The target is an ANTAR domain-containing protein from Lentzea.

Target sequence: MATELDEPSSRQQRAIALEKLDNAVCTALAGIDEDEARRGLQEALAGCSAVHASVSPQVMGCVEAAGEHLRYGERMEARMLLTLAHRLLSRVSRPMAVPAPSTPGDVVLGR

Starting antibody Fv, numbered sequentially along each chain: VH: QVQLQQSDAELVKPGASVKISCKASGYSFIFFFMHWAKQKPEQGLEWIGYIFPLIGETKYNEKFKGKATLTADKSSSTAYMQLNSLTSEDSAVYFCKRRRKAHWGQGTTLTVSS VL: DIQMTQSPASLSVSVGETVTITCRASENIDSRLAWYQQKQGKSPQLLVYAASNLEDGVPSRFSGSGSGTQYSLKINSLQSEDFGSYYCQHYNWDPQTFGGGTRLEIK

In silico complex, binder last:
Amino acid sequence: MATELDEPSSRQQRAIALEKLDNAVCTALAGIDEDEARRGLQEALAGCSAVHASVSPQVMGCVEAAGEHLRYGERMEARMLLTLAHRLLSRVSRPMAVPAPSTPGDVVLGR
Amino acid sequence: QVQLQQSDAELVKPGASVKISCKASGYSFIFFFMHWAKQKPEQGLEWIGYIFPLIGETKYNEKFKGKATLTADKSSSTAYMQLNSLTSEDSAVYFCKRRRKAHWGQGTTLTVSS
Amino acid sequence: DIQMTQSPASLSVSVGETVTITCRASENIDSRLAWYQQKQGKSPQLLVYAASNLEDGVPSRFSGSGSGTQYSLKINSLQSEDFGSYYCQHYNWDPQTFGGGTRLEIK
Repeated sequence: MATELDEPSSRQQRAIALEKLDNAVCTALAGIDEDEARRGLQEALAGCSAVHASVSPQVMGCVEAAGEHLRYGERMEARMLLTLAHRLLSRVSRPMAVPAPSTPGDVVLGR
Repeated sequence: QVQLQQSDAELVKPGASVKISCKASGYSFIFFFMHWAKQKPEQGLEWIGYIFPLIGETKYNEKFKGKATLTADKSSSTAYMQLNSLTSEDSAVYFCKRRRKAHWGQGTTLTVSS
Repeated sequence: DIQMTQSPASLSVSVGETVTITCRASENIDSRLAWYQQKQGKSPQLLVYAASNLEDGVPSRFSGSGSGTQYSLKINSLQSEDFGSYYCQHYNWDPQTFGGGTRLEIK
């Protein structure tokens, strides 16, 4: 009977997939072409799924919503969502220095 | 399947405040901006602003700063617009809307009358 | 602020005719323009986004075109259900202003 374990190479593949997702987010923020940005985000999400990388519900929601805004050419909305997705994705590699919420009654993106 | 259901029409006196609600269903409310627009008879449509419910971020048309306040309740998937210091110029139909799939609420008629 | 000049303000036409409505932006809006149809007493409905993309479910007799500051909505073979008001809106940046509207009436 074989026991399934999370191999070290699988962890690295998942980490690489998450890094590629963040790179796609940053590329979309820098780019002008909404169709190319949308395709890059879709490919990066598919890459995460293929290796079972854990994409948080908040990141998934922001990236998917940004894709829909890019489809409509709504770049201001997409930029805000992608900025938030990038902040969430980069938290894993940064020291904890999250500022307090500045808007009353709102929840800081902390999950 | 997306639905934006607005609160009922209001008849109010000058100087009062009103809070119009927009209950969203059929999509993941917090990840999409909710916009508001004003329509007076014979004067067309004006964009008021939006709220991003996930973090409560708002943007306003300068014309409506101080007049309108946009909020959202994530747990009830409901956006709100409060209008203050009402005058007859505020009499209009107000819409909540999202651009994805172009859903607009049914509109809320506000009548400000002495 | 970007001002949207929509023309004509009204049209009287017959079923089967072809109609063109125009919007001019006071500065480049990079094709970030939507067209809406509004029936009397109803909410506006999206027809076209990003200047030329037809929203799902909109009949192919509608088409949008233009770039830069000049944009048009064309309705071929007008149908009875097409009468109402039409609005353009830019969404290039805030404030996301609307055109003044075009009332399309039965001749």

The structures and all judgments of binding come from computed predictions of the interface, not from measurements.

## Mutant 1

The starting design, our first template, receives heavy-chain F52I, I55E and R99G and light-chain R32D. Heavy-chain F52 packs against target M80, L81 and L84, I55 grazes target L84, and R99 forms salt bridges with target E74 and E77. Light-chain R32 pairs with target E34, hydrogen-bonds to the target G73 backbone and lies against target R75.

The mutant ranks far worse. It has no reliable pose, so new contacts cannot be read. Losing an aromatic ring and two arginines together may be too costly.

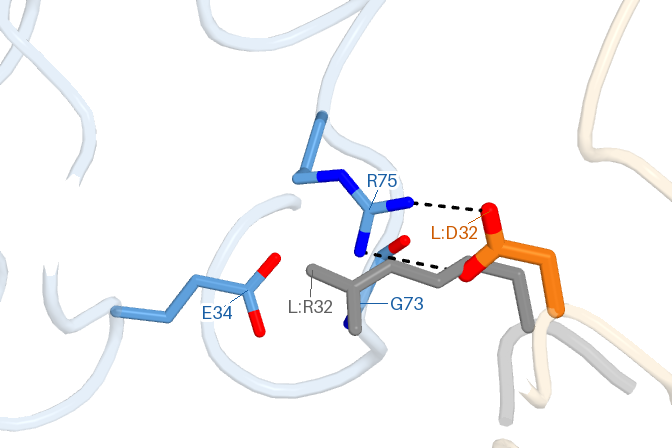
Light-chain R32D near target E34, G73 and R75, with the old side chain gray, the new one orange and target residues blue. The close-ups each come from a single predicted structure, whose polar contacts are dashed; the text counts only contacts that most of the models share.

## Mutant 2

Heavy-chain F31Y and I55D join light-chain D30E and A50L. Heavy-chain F31 rests on target Q58, G61 and C62, and I55 brushes target L84. Light-chain D30 pairs with target R75, while A50 grazes target Y72.

This combination ranks worse. Heavy-chain Y31 trades packing on target Q58 for a hydrogen bond to the target P57 backbone, D55 has no lasting contact, and F52 loses target M80. Light-chain E30 keeps its salt bridge and L50 reaches target Y72 and G73. No single mutation can be blamed.

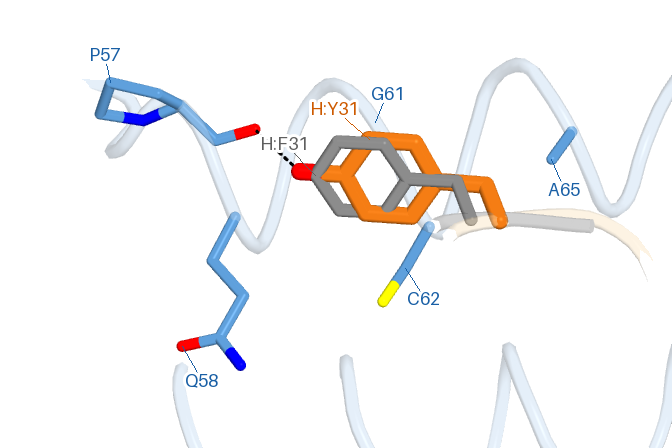
Heavy-chain F31Y near target P57, Q58, G61 and C62.

## Mutant 3

Heavy-chain F52R alone replaces the ring that covers target M80, L81 and L84.

It ranks far worse. The arginine retains only target M80, which heavy-chain E57 no longer touches. A flexible, charged side chain probably makes a poor cover for this hydrophobic helix face.

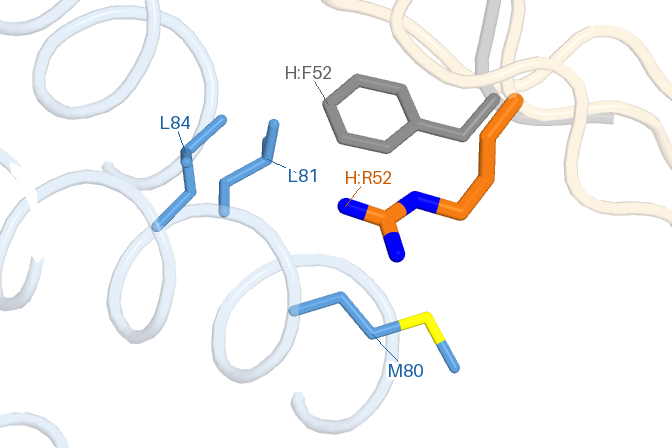
Heavy-chain F52R beside target M80, L81 and L84.

## Mutant 4

Here heavy-chain F31I and G56T accompany light-chain R32K and D94I. Heavy-chain F31 lies on target Q58, G61 and C62, while G56 has no steady partner. Light-chain R32 contacts target E34, G73 and R75, and D94 skims target M76.

The result ranks worse. Heavy-chain I31 packs only on target A65, and T56 stays free. Light-chain I94 packs on target M76 and K32 keeps the salt bridge, but hydrogen bonds to target G73 and R75 disappear. Those losses or the missing ring could be responsible.

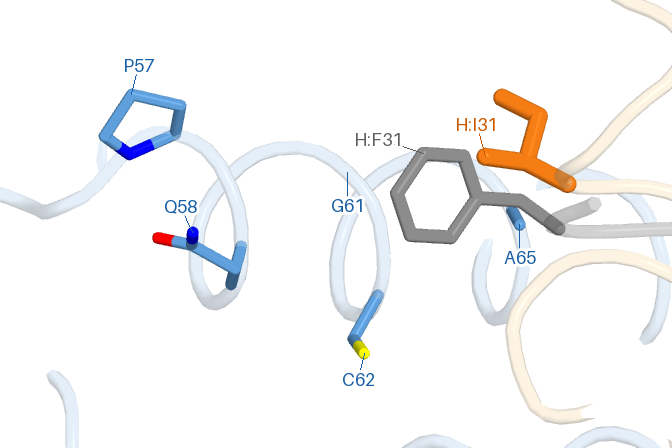
Heavy-chain F31I near target Q58, G61, C62 and A65.

## Mutant 5

The mutations are heavy-chain F31H, R99T and K101P and light-chain Q96R. Heavy-chain F31 covers target Q58, G61 and C62, R99 pairs with target E74 and E77, and K101 makes a backbone hydrogen bond to target Y72. Light-chain Q96 brushes target M76 and E77.

This mutant ranks better and becomes the template. In a shifted pose, light-chain R96 forms a salt bridge with target E77, and heavy-chain H35 hydrogen-bonds to the same glutamate. Heavy-chain H31 and T99 touch only lightly, and P101 has no steady contact. Target E77 may be better served by its new partners, though no mutation can claim the credit alone.

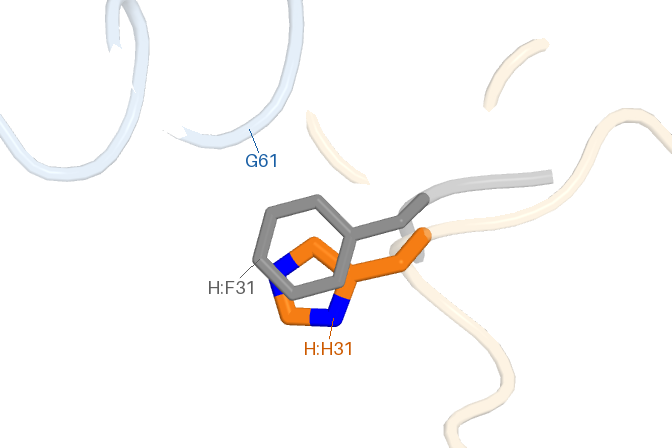
Heavy-chain F31H near target G61, with the old binder laid onto the new pose.

## Mutant 6

Heavy-chain F32Y adds a hydroxyl to a ring with no steady target contact in this template.

The ranking is about the same, and the template stays. Tyrosine finds no partner either, which probably explains the indifference.

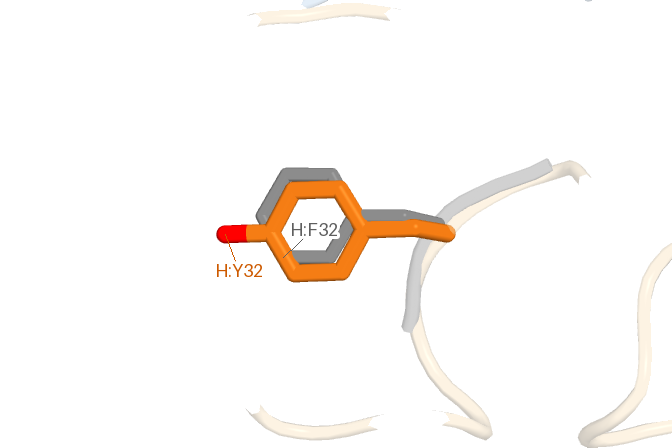
Heavy-chain F32Y, with no target residue close enough to draw.

## Mutant 7

Light-chain R32D now appears alone, reversing the charge that pairs with target E34 beside target G73 and R75.

The mutant ranks far worse. Aspartate gains a salt bridge with target R75, but the pose shifts and heavy-chain contacts with target G61, C62 and A65 vanish. The link to target E34 apparently matters more than relieving repulsion between two arginines.

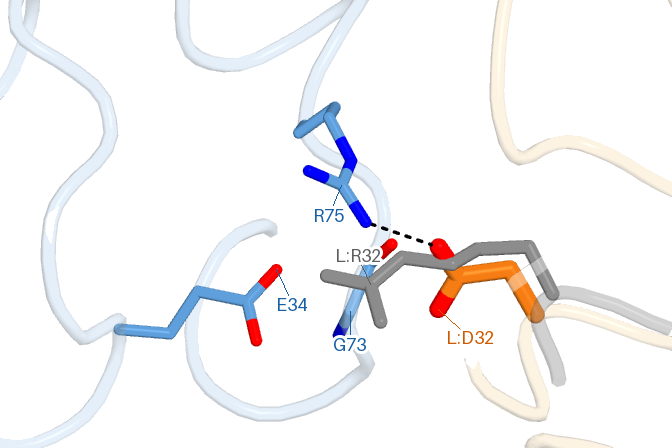
Light-chain R32D among target E34, G73 and R75.

## Mutant 8

Heavy-chain R100K keeps the positive charge of a residue that now packs on target Y72.

Lysine ranks worse. It touches target E68 and H69 as well as Y72, so the contacts do not explain the drop.

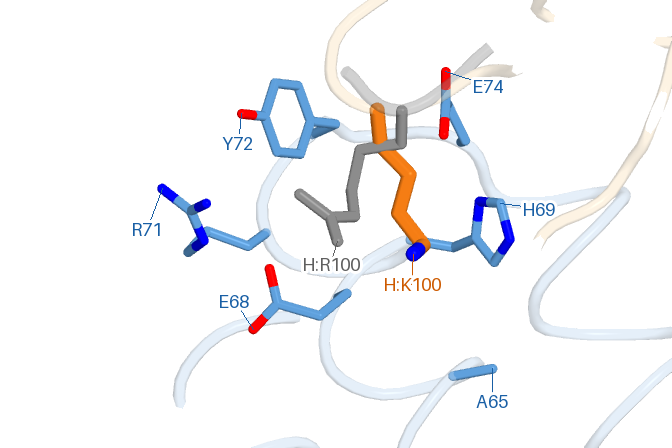
Heavy-chain R100K near target E68, H69 and Y72.

## Mutant 9

Heavy-chain R100G removes that same side chain from target Y72 altogether.

The mutant ranks better and is the new template. The glycine backbone hydrogen-bonds to target E74, and the pose shifts, settling heavy-chain H31 on target G61 and C62 and heavy-chain F32 on target A65, while some other packing is lost. Without a long side chain, the CDR-H3 loop can probably seat itself more comfortably.

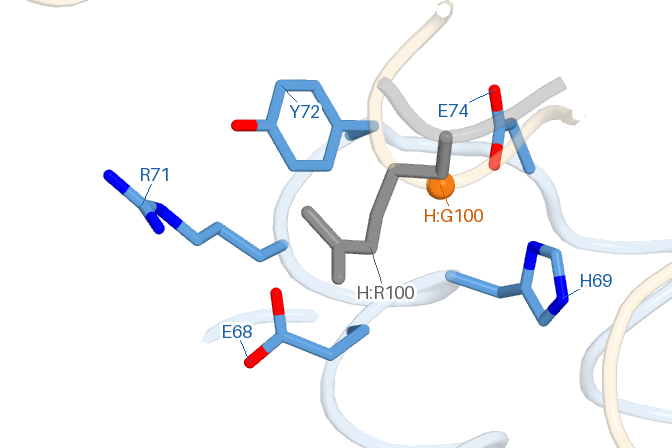
Heavy-chain R100G near target Y72 and E74.

## Mutant 10

Heavy-chain H31D, F52I and L54G come with light-chain D30G. Heavy-chain H31 sits on target G61 and C62, F52 covers target M80, L81 and L84, and L54 grazes target C62 and L84. Light-chain D30 pairs with target R75.

Together they rank far worse. Heavy-chain D31 keeps only target G61, I52 keeps only target M80, and neither glycine holds a contact. The uncovered leucines echo mutant 3, although the lost salt bridge may contribute too.

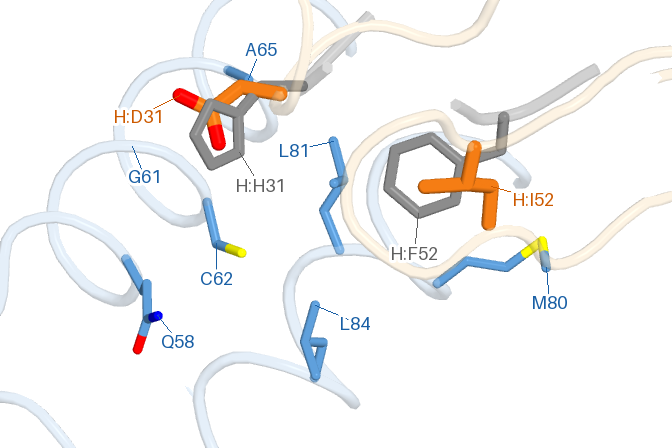
Heavy-chain H31D and F52I near target G61, C62, M80, L81 and L84.

## Mutant 11

Heavy-chain I55E puts a charge on a residue that packs against target L84.

The ranking hardly moves, and the template stands. Glutamate still touches target L84, though heavy-chain F52 loses target M80. The position may be exposed enough for the carboxylate to stay in water.

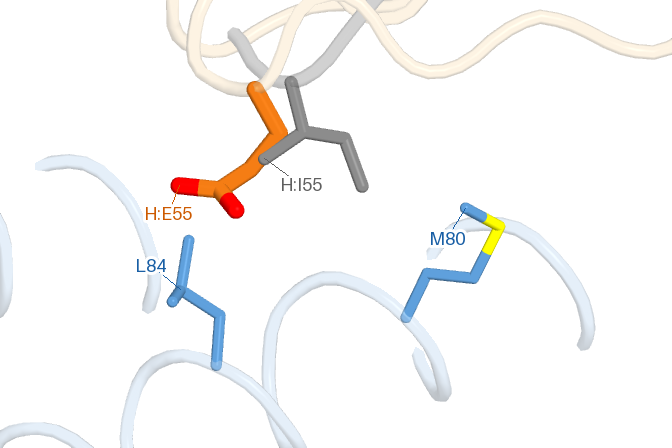
Heavy-chain I55E near target M80 and L84.

## Mutant 12

Heavy-chain G100E adds an acidic side chain where the backbone hydrogen-bonds to target E74.

This ranks far worse. Glutamate packs on target Y72 but lies close to target E74, and the backbone bond is lost, as is the one between heavy-chain H35 and target E77. Charge repulsion probably compounds the cost of bulk.

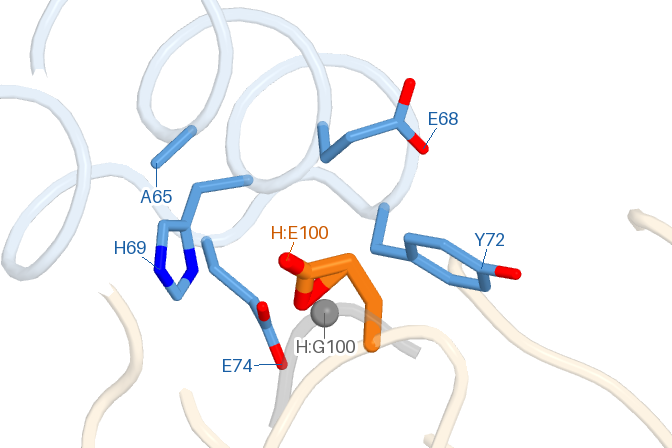
Heavy-chain G100E near target Y72 and E74, with the old binder laid onto the new pose.

## Mutant 13

Light-chain N92F replaces a residue in slight contact with target R75 and M76.

It ranks level with the template and is not kept. The ring only skims target M76, seemingly burying too little to matter.

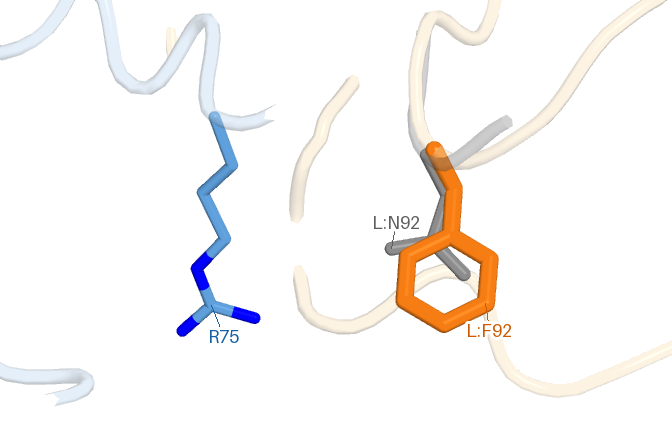
Light-chain N92F beside target R75.

## Mutant 14

Heavy-chain F33N swaps the ring lying across target E77, M80 and L81 for a small amide.

The mutant ranks worse. Asparagine merely grazes target E77, and heavy-chain H35 loses its hydrogen bond there. New heavy-chain contacts with target E68 and H69 apparently cannot make up for the lost hydrophobic cover.

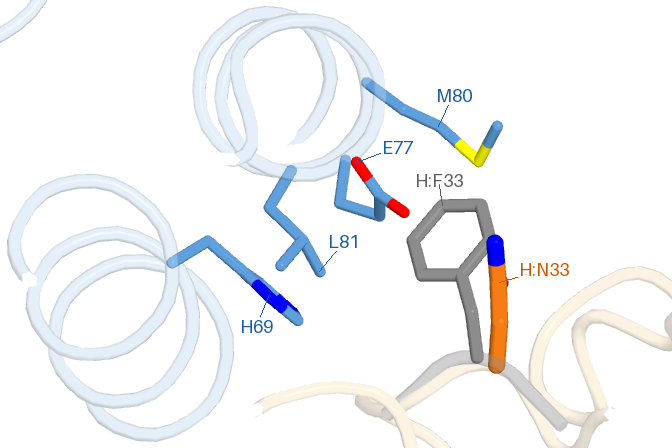
Heavy-chain F33N near target E77, M80 and L81.

## Mutant 15

Light-chain A50V enlarges a side chain that just reaches target Y72.

The ranking is essentially unchanged, so alanine stays. Valine packs on target Y72, but that ring already has other partners and may gain little from one more.

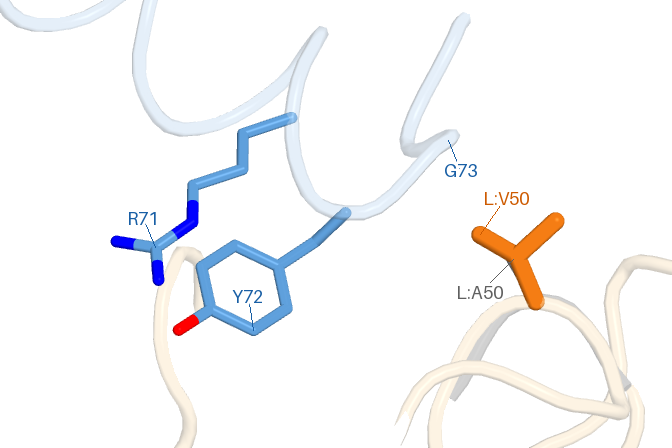
Light-chain A50V beside target Y72.

## Mutant 16

Light-chain A50L puts a longer side chain in place of the same alanine next to target Y72.

This too ranks about the same and is set aside. Leucine packs on target Y72 and G73, suggesting a site with room to spare but little to offer.

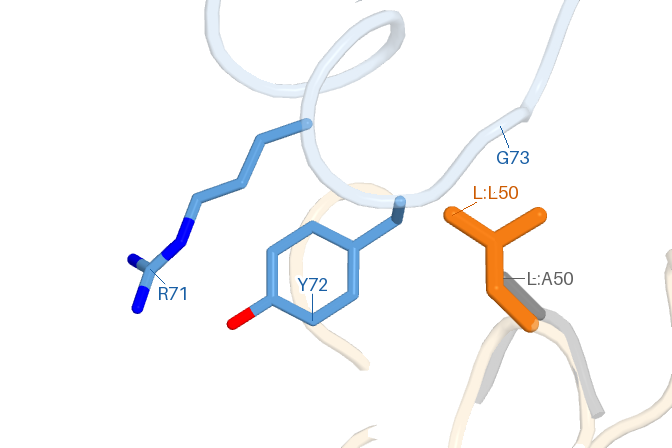
Light-chain A50L near target Y72 and G73.

## Mutant 17

Heavy-chain H31F restores the starting residue where histidine rests on target G61 and C62.

The mutant ranks better and takes over as the template. Phenylalanine keeps both contacts and adds target Q58. A broad nonpolar ring likely suits the flat patch that glycine leaves on the helix, which suggests mutant 5 advanced despite its histidine.

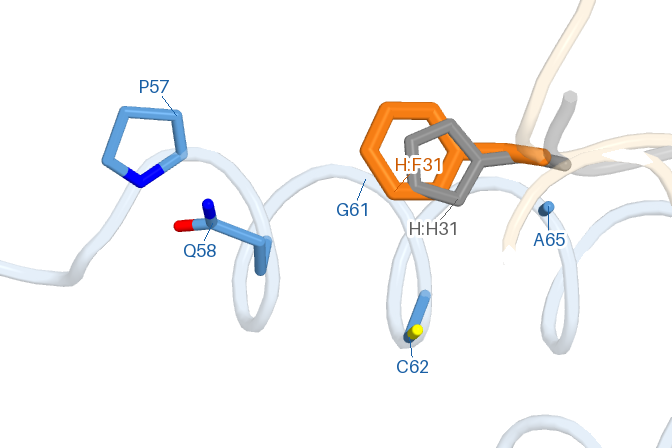
Heavy-chain H31F against target Q58, G61 and C62.

## What the target wants

Mutant 17 is the best design overall, ranking far better than the start with a confidently predicted interface. It carries heavy-chain R99T, R100G and K101P and light-chain Q96R.

Final sequence: VH: QVQLQQSDAELVKPGASVKISCKASGYSFIFFFMHWAKQKPEQGLEWIGYIFPLIGETKYNEKFKGKATLTADKSSSTAYMQLNSLTSEDSAVYFCKRTGPAHWGQGTTLTVSS VL: DIQMTQSPASLSVSVGETVTITCRASENIDSRLAWYQQKQGKSPQLLVYAASNLEDGVPSRFSGSGSGTQYSLKINSLQSEDFGSYYCQHYNWDPRTFGGGTRLEIK

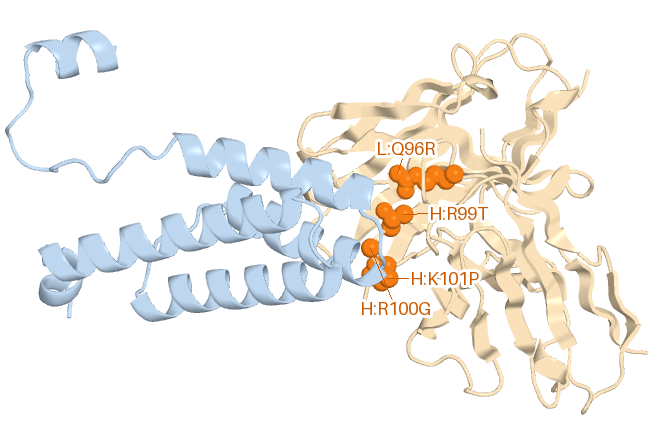
The final complex, with the target pale blue, the binder pale orange and side chains that differ from the start as orange spheres.

The predictions favor aromatic cover on the target's helices: heavy-chain F31 over target Q58, G61 and C62, and heavy-chain F33 and F52 over target M80 and L81. They also favor positive partners for the target's glutamates, with light-chain R32 at target E34 and light-chain R96 at target E77. The latter glutamate also takes hydrogen bonds from heavy-chain H35 and T99, although the mutations around it are only tested together.

At heavy-chain 100, glycine is preferred, offering its backbone to target E74. In the final model, heavy-chain P101 and light-chain Y49, E55 and Y91 surround target Y72, while light-chain D30 and D56 pair with target R75 and R71.

Heavy-chain 32 and 55 and light-chain 50 and 92 tolerate the single mutations tried without clear gain. The predictions argue against acids at light-chain 32 or heavy-chain 100, long side chains at the latter, and polar or charged replacements for the rings at heavy-chain 33 and 52.